User: I have a bacterial ferredoxin III and a nanobody designed against it. How does the starting design sit?
Target: MTTFTVKLPGGADWTPQFVGQINEDKCIGCGRCFKVCGRDVLALVGINDEGQRIAVDPDDDEDEEYERKIMTIANRDNCIGCEACSRICPKKCYTHGSAQV
Nanobody: QVQLQESGGGLVQAGGSLRLSCAASAAISRGSLIGWYRQAPGKERAAAAAAHIFGGGYAADSVKGRFTISRDNAKNTVYLQMNSLKPEDTAVYYCAALRYDGGYYFYWGQGTQVTVSS

Backbone model:
């Protein structure tokens, strides 16, 4: 069993780092990571005062019926390991990990 | 359980072209990372291309400019277009798909033989 690694055009190795977890306590629901990902990996979720999780459309939030919003991981298989979500997150919510071959 | 089936291999003369297909039998996310790998006789398995999903991909230097990966999401199928084939491209070609199952793992197809004669 070996770690998945990609050869870049210059010959350097890159080990893609796939999304692990999002620290929900730090997340402010800003949606920046959702916008940069674009691969349906992430989904915005609203949490009401009863703790119920409700799907939210990031492009249509005119009705603010939630106590807070957080980013969640919806489709891990869609991740390509680019770490753009971690780089843009203002609260450093993300962990990442490699894949095994 | 994901099952991958490669097809399109065969015997081809040097300079020729061949298109390999990789069909998935179970639900695979539209964006799943799928790569093509090859194993030549007497050599360890090496990446022929690590596919970038959605019709683009990174290719190893030895095949750059000659191999192109593409995807048909409606058919849940990934293709490897191989042009300007050389005898050193002779190998068993495998497709692999990324899945999350308590960790990130690649699942492999059975392989298809490509033989390039001089």
């Amino acid at each position: 069993m070996t770690t998945f690694t990609v050869k870049l055009p210059g010959g350097a190795d890159w080990t893609p780092q796939f999304v692990g977890q999002i620290n929900e306590d730090k997340c402010i629901g800003c949606g920046r990571c959702f916008k940069v990902c674009g691969r349906d990996v992430l989904a915005l979720v609203g949490i009401n005062d009863e703790g119920q999780r409700i799907a939210v459309d990031p492009d249509d939030d005119e009705d603010e019926e939630y106590e807070r919003k957080i980013m969640t991981i919806a489709n891990r298989d869609n991740c390509i390991g680019c770490e753009a979500c971690s780089r843009i997150c203002p609260k450093k919510c993300y962990t990442h990990g490699s894949a095994q071959v | 359980q994901v099952q991958l089936q490669e097809s399109g291999g065969g015997l081809v003369q040097a300079g020729g072209s061949l298109r390999l297909s990789c069909a998935a039998s179970a639900a695979i996310s539209r964006g799943s990372l799928i790569g093509w790998y090859r194993q030549a006789p007497g050599k360890e398995r090496a990446a022929a291309a690590a596919a970038h999903i959605f019709g683009g991909g990174y290719a190893a230097d030895s095949v750059k400019g000659r191999f192109t990966i593409s995807r048909d999401n409606a058919k849940n199928t990934v293709y490897l277009q191989m042009n300007s084939l050389k005898p050193e491209d002779t190998a068993v070609y495998y497709c692999a798909a990324l899945r999350y199952d308590g960790g990130y793992y690649f699942y492999w197809g059975q392989g298809t033989q490509v033989t390039v004669s001089s």

Reply: Numbering runs sequentially along each chain, without an antibody scheme. In CDR3, Y104 and F106 pair backbones with target Q100 and rest on a nonpolar patch including F4, F18 and A99, while R99 and Y100 hold target D77 and R76. CDR1 reaches target R39, D40 and N78, and CDR2 touches R39 and K7. All structures and verdicts on binding here are computed, and none has been checked by experiment.

User: What happens with F54L and Y104N?

Reply: F54 has no lasting contact. Y104 lies against target F18, V19, R76 and A99 and hydrogen-bonds to the V19 and Q100 backbones. Predicted affinity falls sharply, and no reliable pose emerges. Asparagine is probably too small and polar for the ring's site, though F54L may contribute.

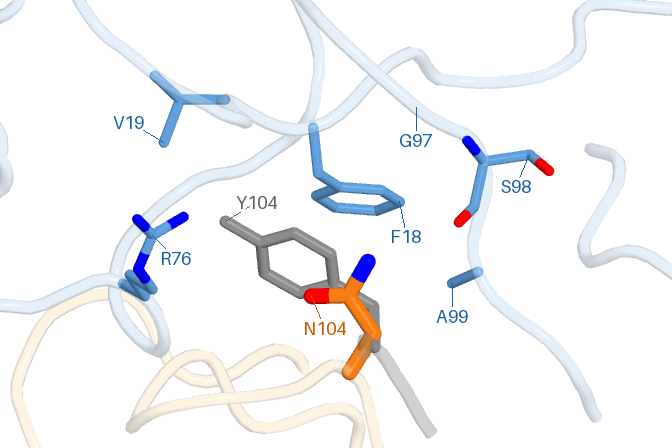
Y104N overlaid near target F18, V19 and R76, with the old side chain gray, the new one orange and target residues blue. Here and below, any dashes link polar atoms that lie close in one sampled model; only those that persist from model to model count as bonds in the text.

User: And S32A with Y105M?

Reply: S32 grazes target D77 and N78, and Y105 leans on target M1 and Q100. This mutant is predicted to bind more tightly and becomes the working design. M105 keeps the same partners, while A32 settles against D77 and bonds to N78 through its backbone. L33 now pairs backbones with D77, and Y58 reaches target W14 and I80. CDR1 may seat more snugly, but neither mutation is tested alone.

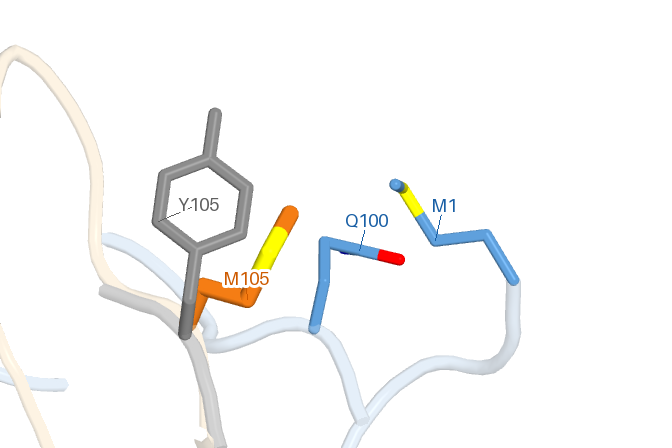
Y105M beside target M1 and Q100.

User: What about Y58H and F106Y?

Reply: Y58 touches target F4, V6 and W14 and bonds to the I80 backbone. F106 contacts target F4, A99, V101 and Q100. The mutant is expected to be a much weaker binder, with no dependable pose. Histidine may suit those nonpolar neighbors poorly, or the added hydroxyl may interfere.

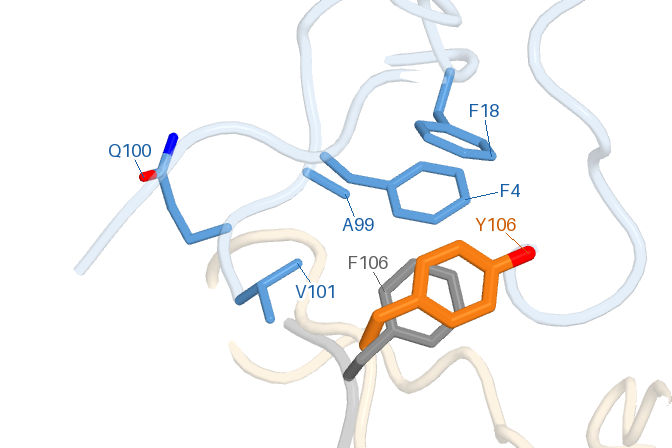
F106Y among target F4, F18, A99 and V101.

User: Suppose we combine R30S, L33N, Y58F and F106Y.

Reply: R30 has no steady partner by now, L33 touches target F18, I80 and D77, and Y58 and F106 sit as just described. Predicted affinity rises, so all four are carried forward. The pose shifts: N33 keeps the D77 pairing and bonds to the target C79 backbone, F58 retains only W14, and Y106 covers F4, F18 and A99. S30 stays free. Binder Y37 and W108 gain target F4 and Y104 bonds to R76, while A32 eases off D77. The amide satisfying a backbone group may help, but no single mutation can take credit.

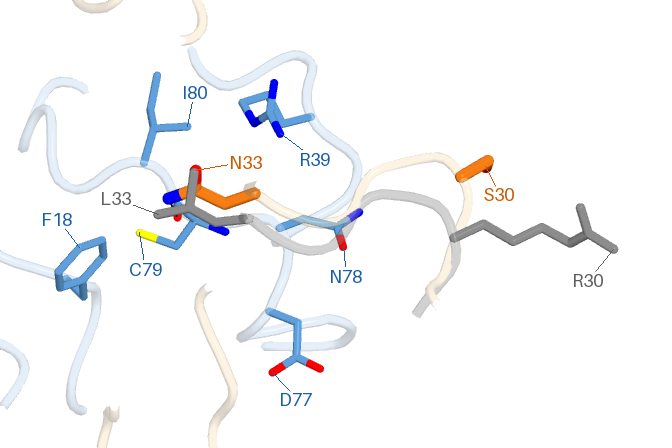
L33N and R30S near target R39, D77, C79 and I80.

User: How do G31L and Y104F fare?

Reply: G31 bonds through its backbone to target R39, and Y104 fills its site, bonding to target V19 and R76. The pair is expected to hurt badly, leaving no trustworthy pose. Phenylalanine lacks the hydrogen-bonding hydroxyl, and leucine may crowd a turn suited to glycine.

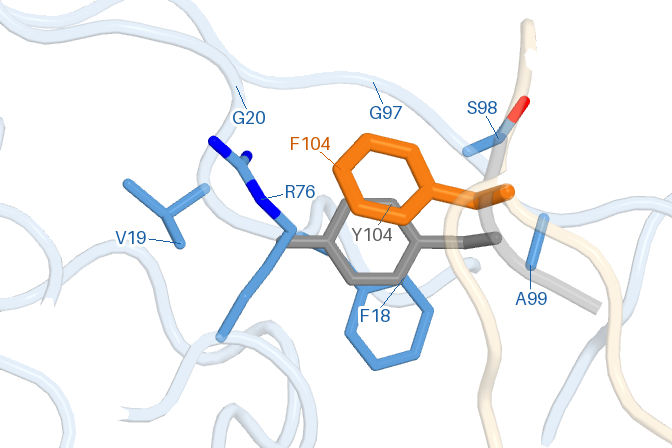
Y104F beside target F18, V19 and R76.

User: Take F58Y, R99D, M105D and Y106F.

Reply: F58 rests on target W14, R99 forms a salt bridge with D77, M105 touches Q100, and Y106 covers F4, F18 and A99. This mutant is far inferior by the score, and its placement is uncertain. Two mutations restore earlier residues, so suspicion falls on the aspartates, especially D99, which would face the like charge of target D77.

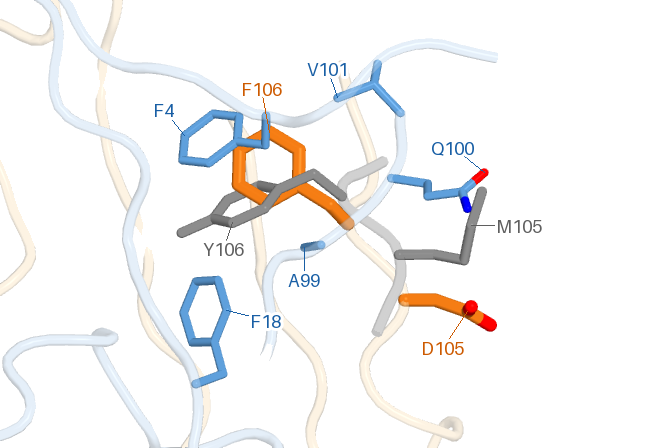
Y106F and M105D overlaid near target F4, F18 and Q100.

User: What of G31L, N33L, Y100H and Y104I?

Reply: G31 holds target R39, and N33 meets D77, C79 and I80. Y100 lies on target R76 with a backbone bond to D77, and Y104 spans F18, V19, R76 and A99. Binding is predicted to be much weaker, with no settled pose. So many contacts are at stake that the cause cannot be assigned.

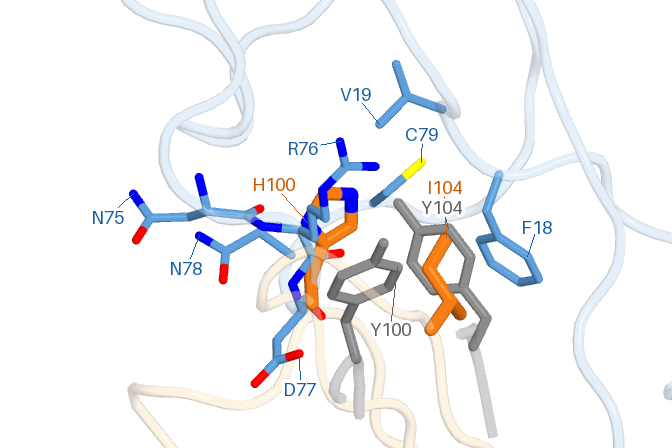
Y104I and Y100H overlaid near target F18, V19, R76 and D77.

User: And F54W alone?

Reply: F54 still lacks a steady partner. Predicted affinity is essentially unchanged, and the working design keeps phenylalanine. Tryptophan finds no partner either, which probably explains why its bulk matters little.

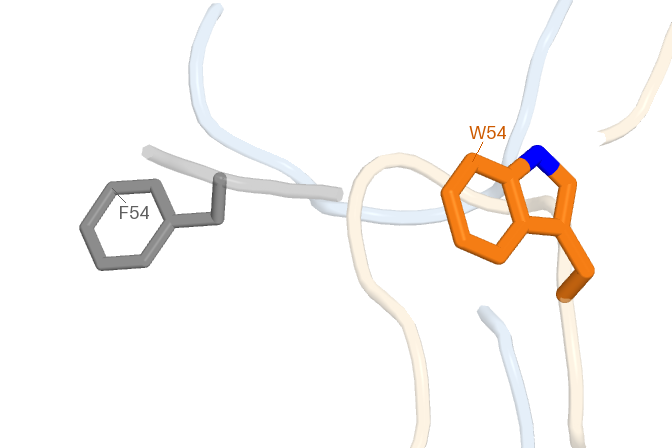
F54W, with no target residue close enough to draw.

User: How about S29D, R99N, Y100F and Y106H?

Reply: S29 bonds to target N78, R99 and Y100 hold D77 and R76, and Y106 lies on the F4 and F18 patch. The mutant is expected to be a far weaker binder and has no reliable pose. Losing the salt bridge and placing polar histidine on that patch are plausible causes, though neither is isolated.

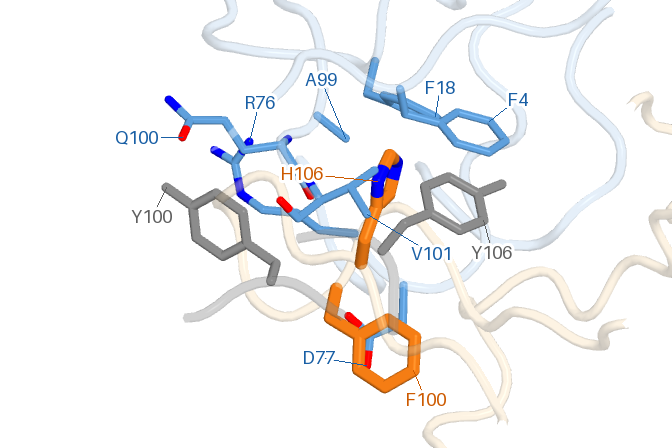
Y106H and Y100F overlaid near target F4, F18, R76 and D77.

User: What does Y100Q do?

Reply: Y100 lays its ring against target R76 and bonds its backbone to D77. Predicted affinity falls steeply, and the pose becomes uncertain. Glutamine could make the same backbone bond, so the broad ring against arginine is likely what is missed.

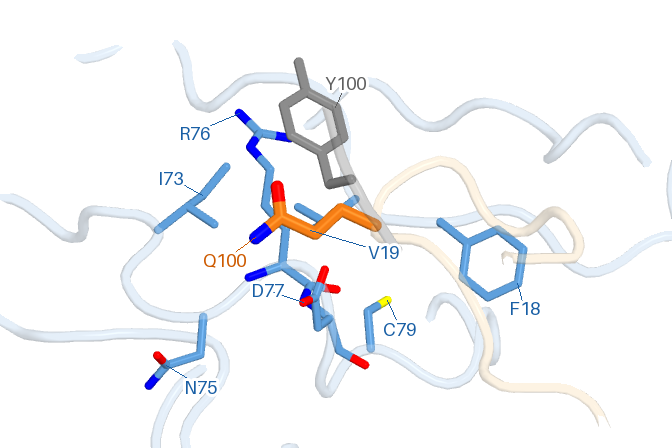
Y100Q overlaid near target R76 and D77.

User: Consider A32K, N33Y, I53L and F58V.

Reply: A32 brushes target R39, D77 and N78, and N33 bonds to D77 and C79. I53 has no steady contact now, and F58 touches target W14. The set is expected to hurt greatly, and no convincing pose appears. Bulky residues at 32 and 33 may keep CDR1 from the target backbone, although the CDR2 mutations could also matter.

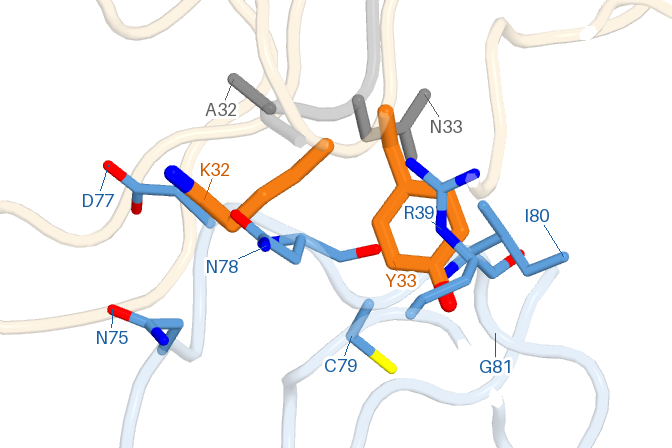
N33Y and A32K overlaid near target D77, N78, C79 and I80.

User: And Y106R?

Reply: Y106 covers target F4, F18 and A99 and pairs backbones with Q100. This mutant is predicted to bind far more weakly, without a dependable pose. Arginine probably pays heavily for burying its charge where either phenylalanine or tyrosine can sit.

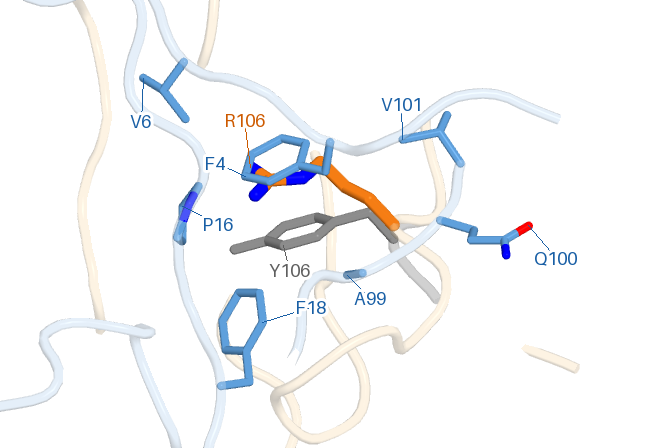
Y106R overlaid among target F4, F18 and A99.

User: What about N33I?

Reply: N33 bonds to the target D77 and C79 backbones and touches I80. The mutant is far inferior by the score. It adopts a different pose, with I33 on target F4 and F18 and both bonds gone. Isoleucine cannot replace the amide, and since leucine managed the D77 pairing earlier, branching near the backbone may also matter.

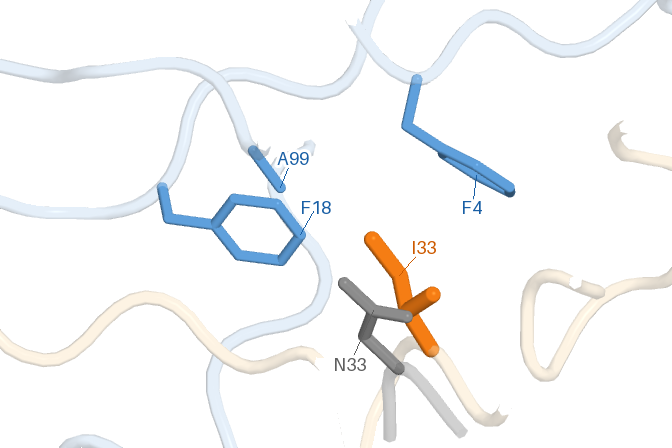
N33I beside target F4, F18 and A99.

User: How does Y100D do?

Reply: Y100 again starts against target R76 and D77. Predicted affinity drops a long way, with no credible pose. Aspartate might have attracted R76, but it lies near acidic D77 and, like glutamine, lacks the ring that seems to count.

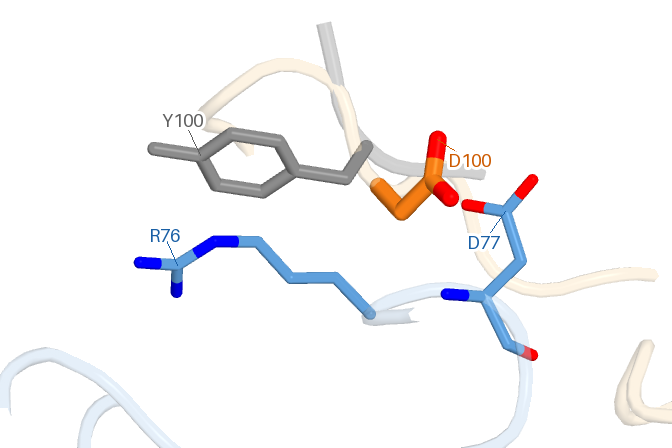
Y100D overlaid beside target R76 and D77.

User: And F54M with Y106E?

Reply: F54 has no steady contact, while Y106 covers target F4, F18 and A99. The mutant is expected to be a much weaker binder, with its pose unresolved. Position 54 tolerates tryptophan, so the likelier cause is glutamate, another charge on the nonpolar patch.

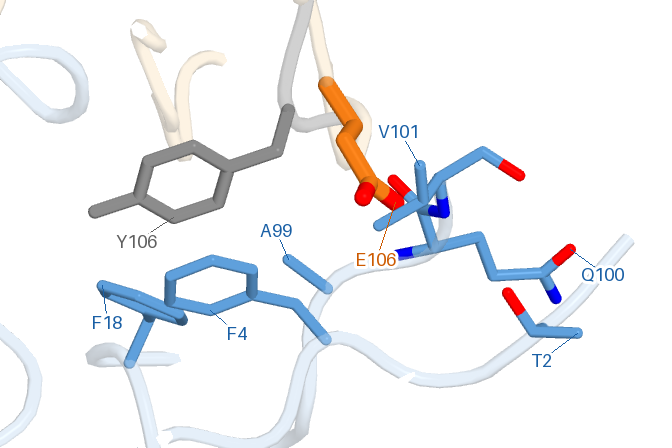
Y106E overlaid among target F4, F18 and A99.

User: What does H52V do?

Reply: H52, in CDR2, makes no lasting contact with the target. The mutant is predicted to bind more tightly and becomes the working design. V52 has no partner either, but binder A49 and A51 now pair backbones with target K7, and F54 reaches W14. Valine favors extended strands, so it may help indirectly by shaping that stretch.

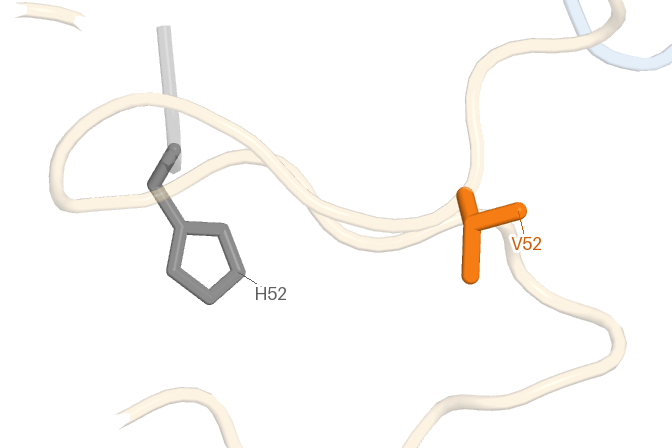
H52V, with no target residue close enough to draw.

User: Which design is best overall?

Reply: That one, carrying R30S, S32A, L33N, H52V, Y58F, Y105M and F106Y. Its modelled interface is confident, and it is predicted to bind far more tightly than the start.
Final design: QVQLQESGGGLVQAGGSLRLSCAASAAISSGANIGWYRQAPGKERAAAAAAVIFGGGFAADSVKGRFTISRDNAKNTVYLQMNSLKPEDTAVYYCAALRYDGGYMYYWGQGTQVTVSS

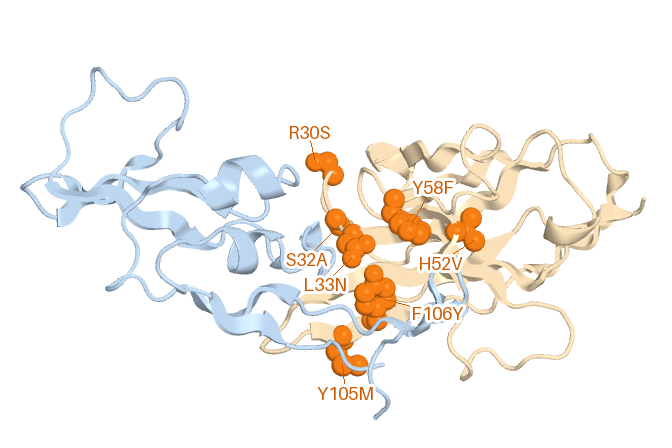
The final complex, with the target pale blue, the binder pale orange and side chains that differ from the start as orange spheres.

User: So what does this target want from a binder?

Reply: The predictions favor an aromatic CDR3: tyrosine at 100 against target R76, tyrosine at 104 across F18, V19 and R76, and tyrosine or phenylalanine at 106 on F4 and F18. They also favor arginine at 99 facing target D77, though the evidence for 99 and 104 comes only from combined mutations.

Backbone bonds matter too. The favored CDR1 has small residues at 31 and 32 and asparagine at 33, meeting target R39 and D77 through C79. Valine at 52 accompanies pairing with target K7, while phenylalanines at 54 and 58 end up on target W14 and I80, and L8 and P9, respectively.

Avoid charge at 106, glutamine or aspartate at 100, and isoleucine at 33. Less certainly, avoid bulk at 31 and 32, an acid at 99, and replacing Y104.